A tryptophan is the most distinctive residue of this mostly helical site on a DUF4363 family protein from Bacillaceae, where it sits among leucines, phenylalanines and a few charged side chains.

The target sequence is: MLKRLFQIMVIMSLITGCSATKETKETFHDQLSQLELSVNTGDWKQAKEQVKKIKKQYDRDLWKMQLLGEDNVYDMIPTSINQLKAAVKTQNRDEIIKQMETIKSYLSAIFGNQNK

The starting design, a 94-residue helical minibinder, is: DAIELIRIVARYYAELRRLLRRARRSGDDDDYRTARRAVLRFRRRLYEAASDLLNSGQGVDPAVVREIVAVAEIALERLRRQVSRALRERRRRQ

All structures and binding changes here come from a computational model, and none has been observed. Each trial makes replacements in the binder and is compared with the running best, initially the starting design, which the model cannot place reliably on the target.

The first trial, I6->Y + E67->A, is predicted to hurt binding. It enlarges a side chain on binder helix 1 and removes a charge from helix 3, but the placement stays uncertain, so contacts offer no explanation.

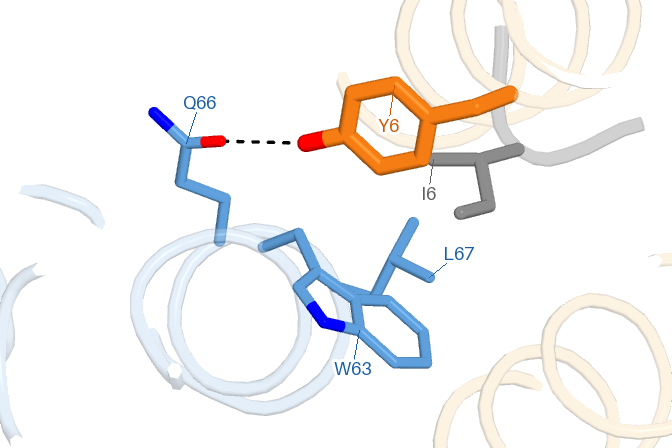
I6->Y near target W63, Q66 and L67, with the old side chain gray, the new one orange and target residues blue. Dashes in these pictures mark polar contacts in a single prediction; the text follows the consensus of the predictions, so the two can differ.

With I68->E, the modelled binder plausibly binds worse. Trading a hydrophobic group on helix 3 for a carboxylate could be costly, though there is still no dependable geometry to check.

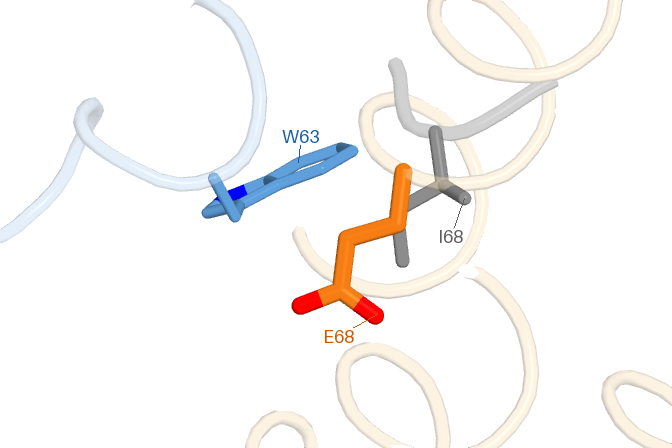
I68->E near target W63.

My guess from the model is that V71->A + R78->T weakens binding. Both shorten helix 3 side chains, and with the docking still unresolved I cannot say which matters.

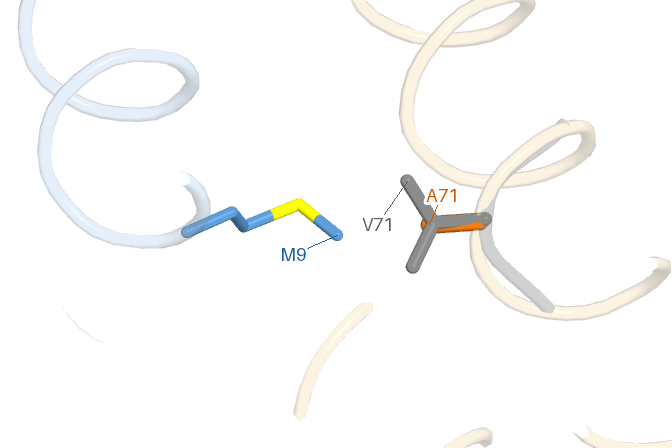
V71->A near target M9, with the old binder laid onto the new pose.

A10->K + I74->V helps predicted binding greatly and becomes the running best. A well-defined complex now appears. On helix 1, K10 lies against target Q66 and hydrogen-bonds to it, while V74 on helix 3 nestles against target G17, C18 and L68. A long polar side chain suits the glutamine, and a compact hydrophobe may suit the close approach to a glycine, but the two share the credit.

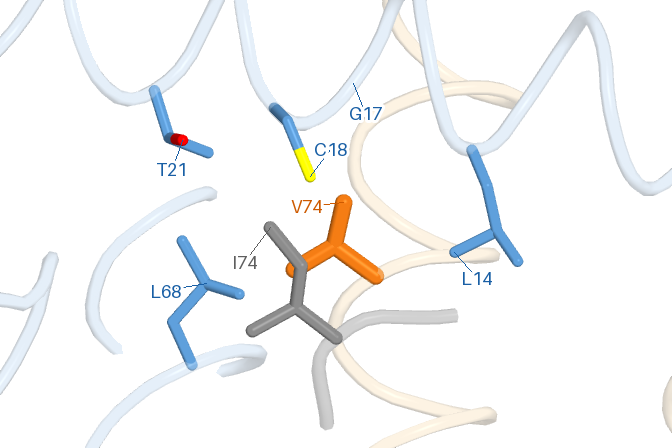
I74->V among target L14, G17, C18, T21 and L68.

With V9->A + R78->M, predicted binding is about the same, and the pair is not kept. The smaller A9 on helix 1 still touches target L67. M78 gives up the arginine's hydrogen bonds to the backbone of target L68 and I110 and rests against target Q114. Binder R17 gains a salt bridge to target E70, which may offset that loss.

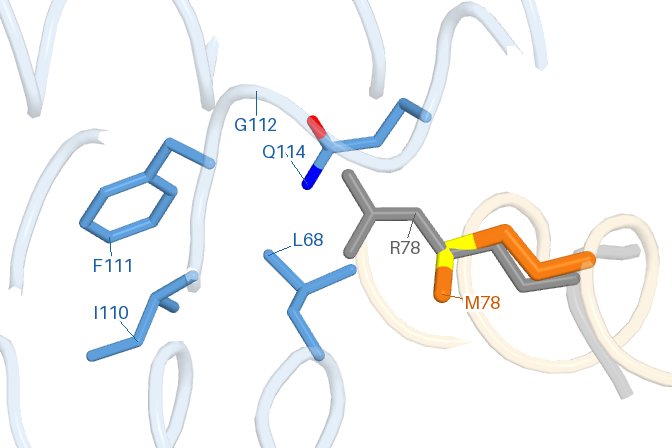
R78->M beside target L68, I110 and Q114.

Going by the model, K10->W + E67->V weakens binding sharply. It removes the lysine that bonds to target Q66 and the glutamate that pairs with target K64, and the complex loses its definition. Either loss, or the indole's bulk, could be responsible.

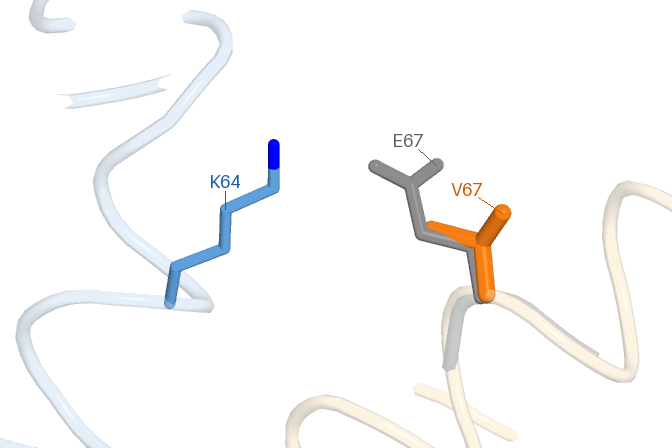
E67->V beside target K64, with the variant laid onto the earlier design's pose.

R17->L + R78->N hurts computed binding. R17, on helix 1, only grazes the target's L67 to G69 stretch and D71, and leucine makes no lasting contact. N78 hydrogen-bonds to target Q114 in place of the L68 and I110 backbone. I suspect the shorter, neutral side chains lack the reach, though their effects cannot be separated.

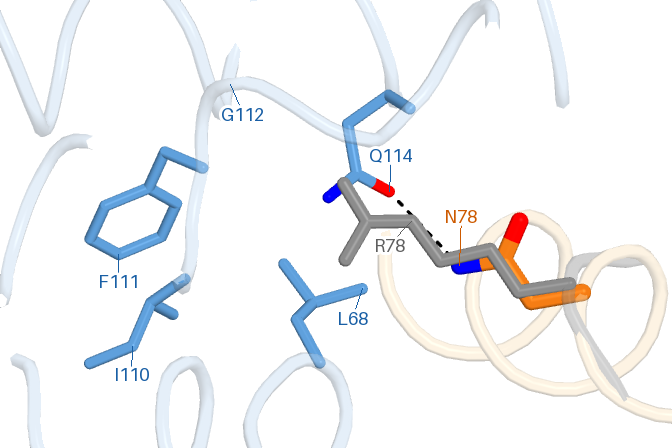
R78->N beside target L68, I110 and Q114.

With E73->Y, the binder is expected to bind worse. The glutamate on helix 3 leans on target S13, and the tyrosine extends that contact to target V10. Helix 2 pays for it, however: binder R43 leaves target F6, and binder Y47 loses both target V10 and its hydrogen bond to target S13. In this background, the ring seems to displace more than it adds.

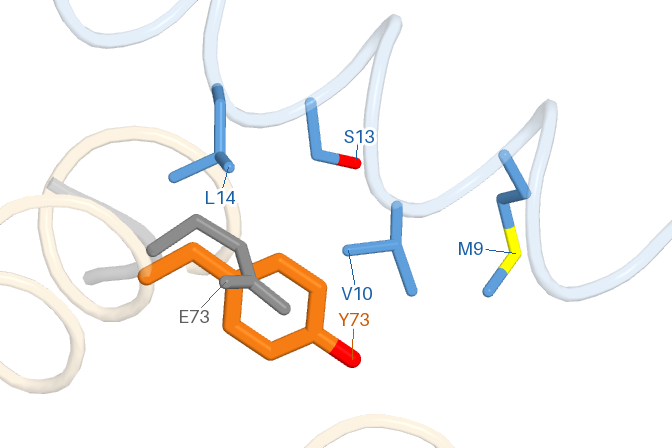
E73->Y against target M9, V10, S13 and L14.

My reading of the prediction is that E67->K weakens binding severely. The salt bridge to target K64 becomes a close encounter between positive charges. Repulsion is the likely cause, and a new contact between binder A75 and target L68 does not make up for it.

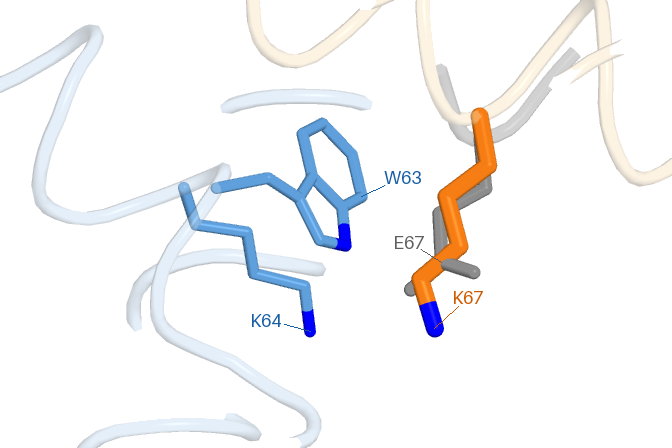
E67->K beside target W63 and K64.

E73->R + V74->F hurts predicted binding badly. The original side chains fit against target S13 and the G17, C18 and L68 patch, respectively, and the variant has no reliable placement. Phenylalanine may overfill that patch, but the arginine is a suspect too.

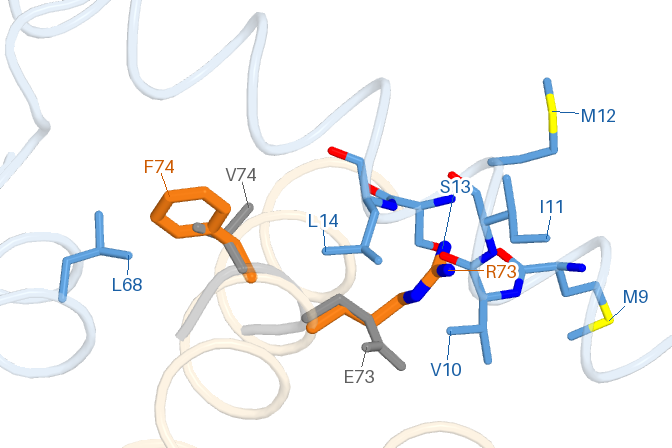
E73->R + V74->F near target V10, S13, L14 and L68, with the variant laid onto the earlier design's pose.

With R43->L + R78->M, the modelled binder plausibly binds much worse. R43 had covered target F6 and V10, R78 had held the target backbone, and now the docking is uncertain. Since M78 was tolerated alongside A9, suspicion falls on L43, although it is never tested alone.

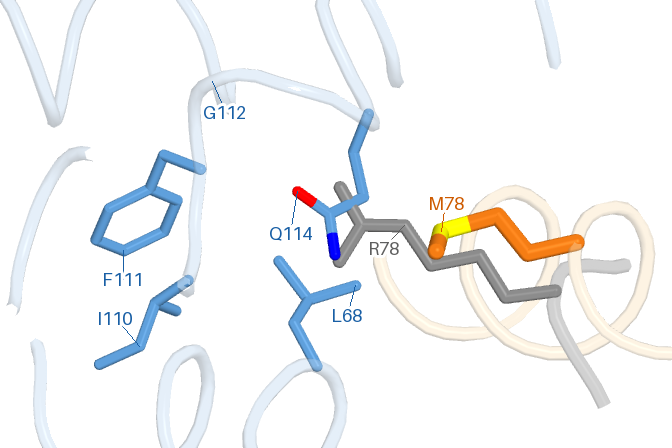
R78->M near target L68, I110, F111 and Q114.

I expect from the model that A72->L + E77->P weakens binding greatly. On helix 3, A72 just brushes target L67 and E77 lies against target L14, but the variant cannot be placed with confidence. Proline lacks the amide hydrogen a helix needs and may distort this one, while the leucine could add crowding.

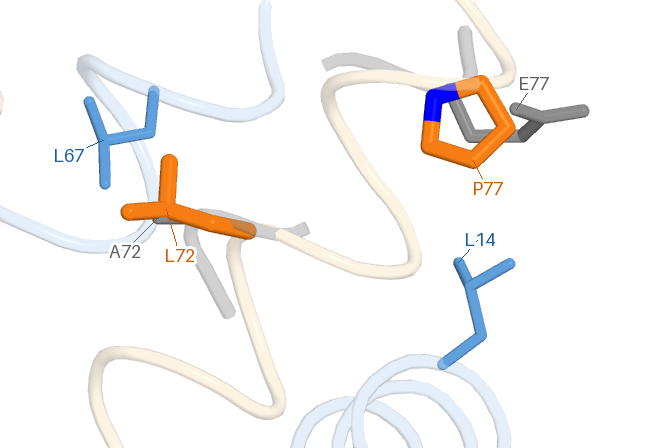
A72->L + E77->P near target L14 and L67, with the variant laid onto the earlier design's pose.

E67->D + E73->R also does heavy damage to computed binding, leaving no well-defined complex. Aspartate keeps the charge but may fall short of target K64. Arginine at binder position 73, by target S13, has now featured in two large losses, though never by itself.

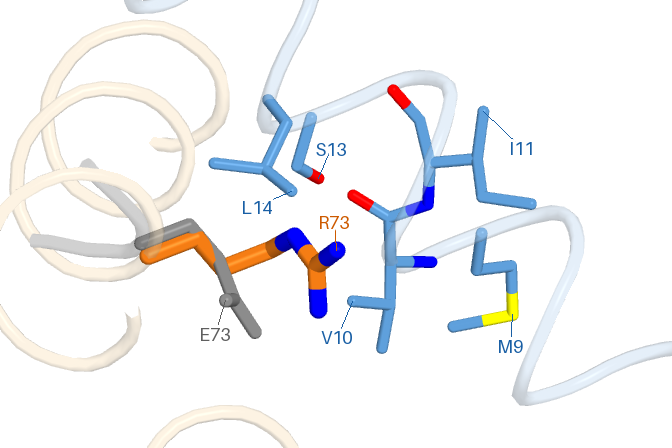
E73->R near target V10, S13 and L14, with the variant laid onto the earlier design's pose.

With A72->I, predicted binding is worse. Like alanine, isoleucine only skims target L67, so the contacts do not explain the drop. The lower helix propensity of a beta-branched residue might contribute.

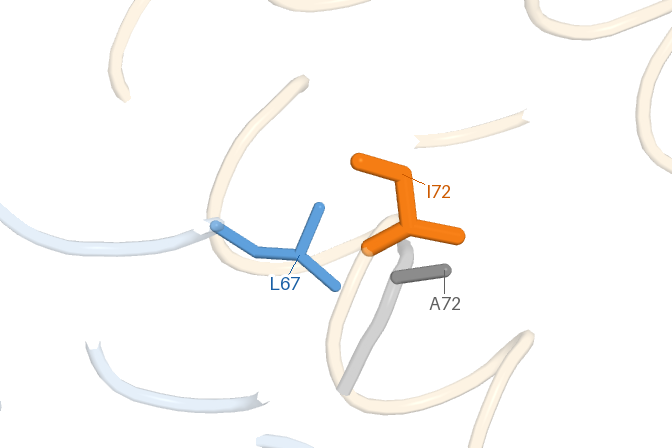
A72->I near target L67.

My guess from the model is that Y13->R strengthens binding, and it joins K10 and V74 in the running best. The tyrosine on helix 1 simply rests on target L67. Arginine keeps that contact and adds hydrogen bonds to the backbone of target Q66, L67 and G69. Carbonyls are exposed where a helix turns into a loop, which probably explains why a guanidinium suits this spot. Binder R17 also gains a salt bridge to target E70, and binder R78 a contact with target Q114.

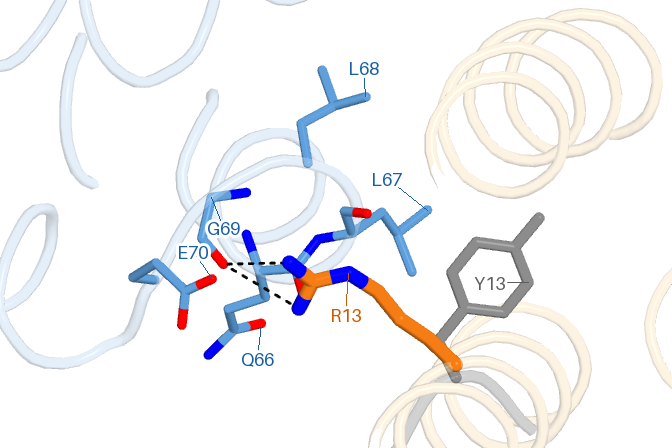
Y13->R beside target Q66, L67, G69 and E70.

E67->M + R78->K neither helps nor hurts predicted binding appreciably, and is set aside. Methionine loses the salt bridge to target K64 but stays on target W63 and reaches target A20. Lysine keeps the backbone hydrogen bond to target L68 while letting go of target I110 and Q114. The salt bridge thus looks dispensable here, perhaps because hydrophobic contact substitutes for it.

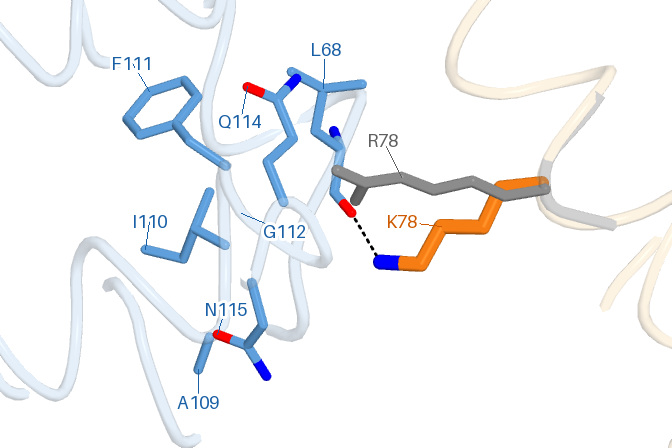
R78->K beside target L68, I110 and Q114.

With V9->A + E73->Y, the modelled binder plausibly binds better, and both replacements are carried forward. A9 stays on target L67, which binder A75 now touches too, and Y73 spreads across target M9, V10 and S13. Helix 2 loses the same contacts as when Y73 alone did harm. The difference could come from A9, from the R13 now present, or from both, so the tyrosine's value appears to depend on context.

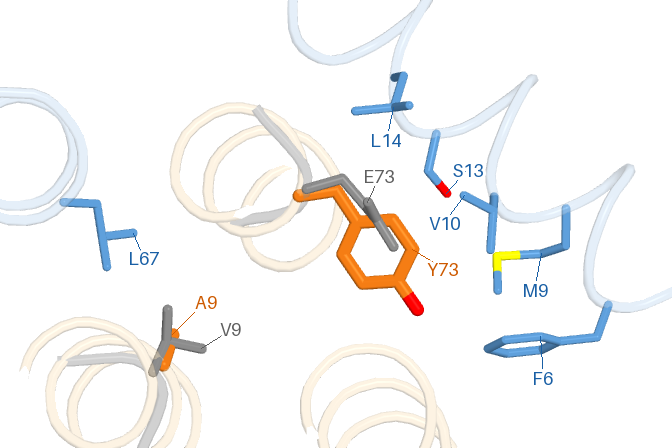
V9->A + E73->Y with target F6, M9, V10, S13, L14 and L67.

That design is the overall best. It carries V9->A + A10->K + Y13->R + E73->Y + I74->V, has a confidently modelled interface, and is predicted to bind far better than the start.

Its sequence is: DAIELIRIAKRYRAELRRLLRRARRSGDDDDYRTARRAVLRFRRRLYEAASDLLNSGQGVDPAVVREIVAVAYVALERLRRQVSRALRERRRRQ

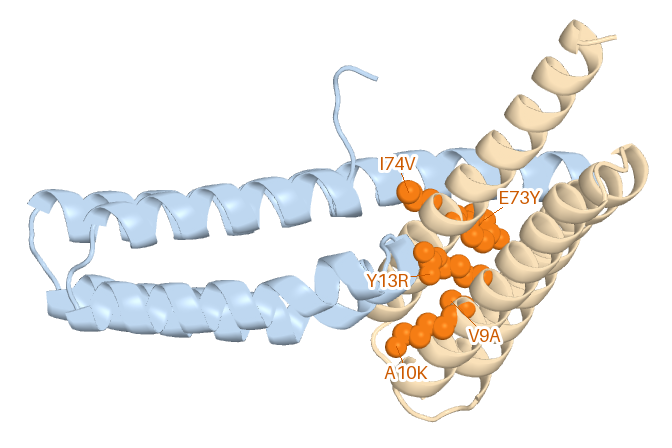
The whole final complex, with the target pale blue, the binder pale orange and side chains that differ from the start as orange spheres.

For this target, the predictions favor a hydrophobic centre with long polar side chains around it. Binder helix 3 supplies most of the centre: I68 and V71 meet target W63, V71 also covers target L67 and L68, and a compact V74 fits against target G17 and C18. Binder I6 adds to the contact with the tryptophan. Against the target's N-terminal helix, binder R43, R44, Y47 and E77 provide further cover, with Y73 favored only in the company of A9 and R13.

At the rim, the model prefers hydrogen-bond donors with reach. Binder K10 meets target Q66, and R13, the one gain isolated to a single replacement, engages the neighbouring backbone and ultimately joins R17 in pairing with target E70. Binder R78 holds the backbone of target L68, I110 and F111, though lysine or methionine can pass in some combinations. Binder position 67 suits glutamate, or apparently methionine, beside target W63 and K64.

The predictions argue most clearly against lysine at binder position 67, and also against glutamate at 68 and isoleucine at 72. On the weaker evidence of paired replacements, they discourage tryptophan at 10, leucine at 43, arginine at 73, phenylalanine at 74 and proline within helix 3.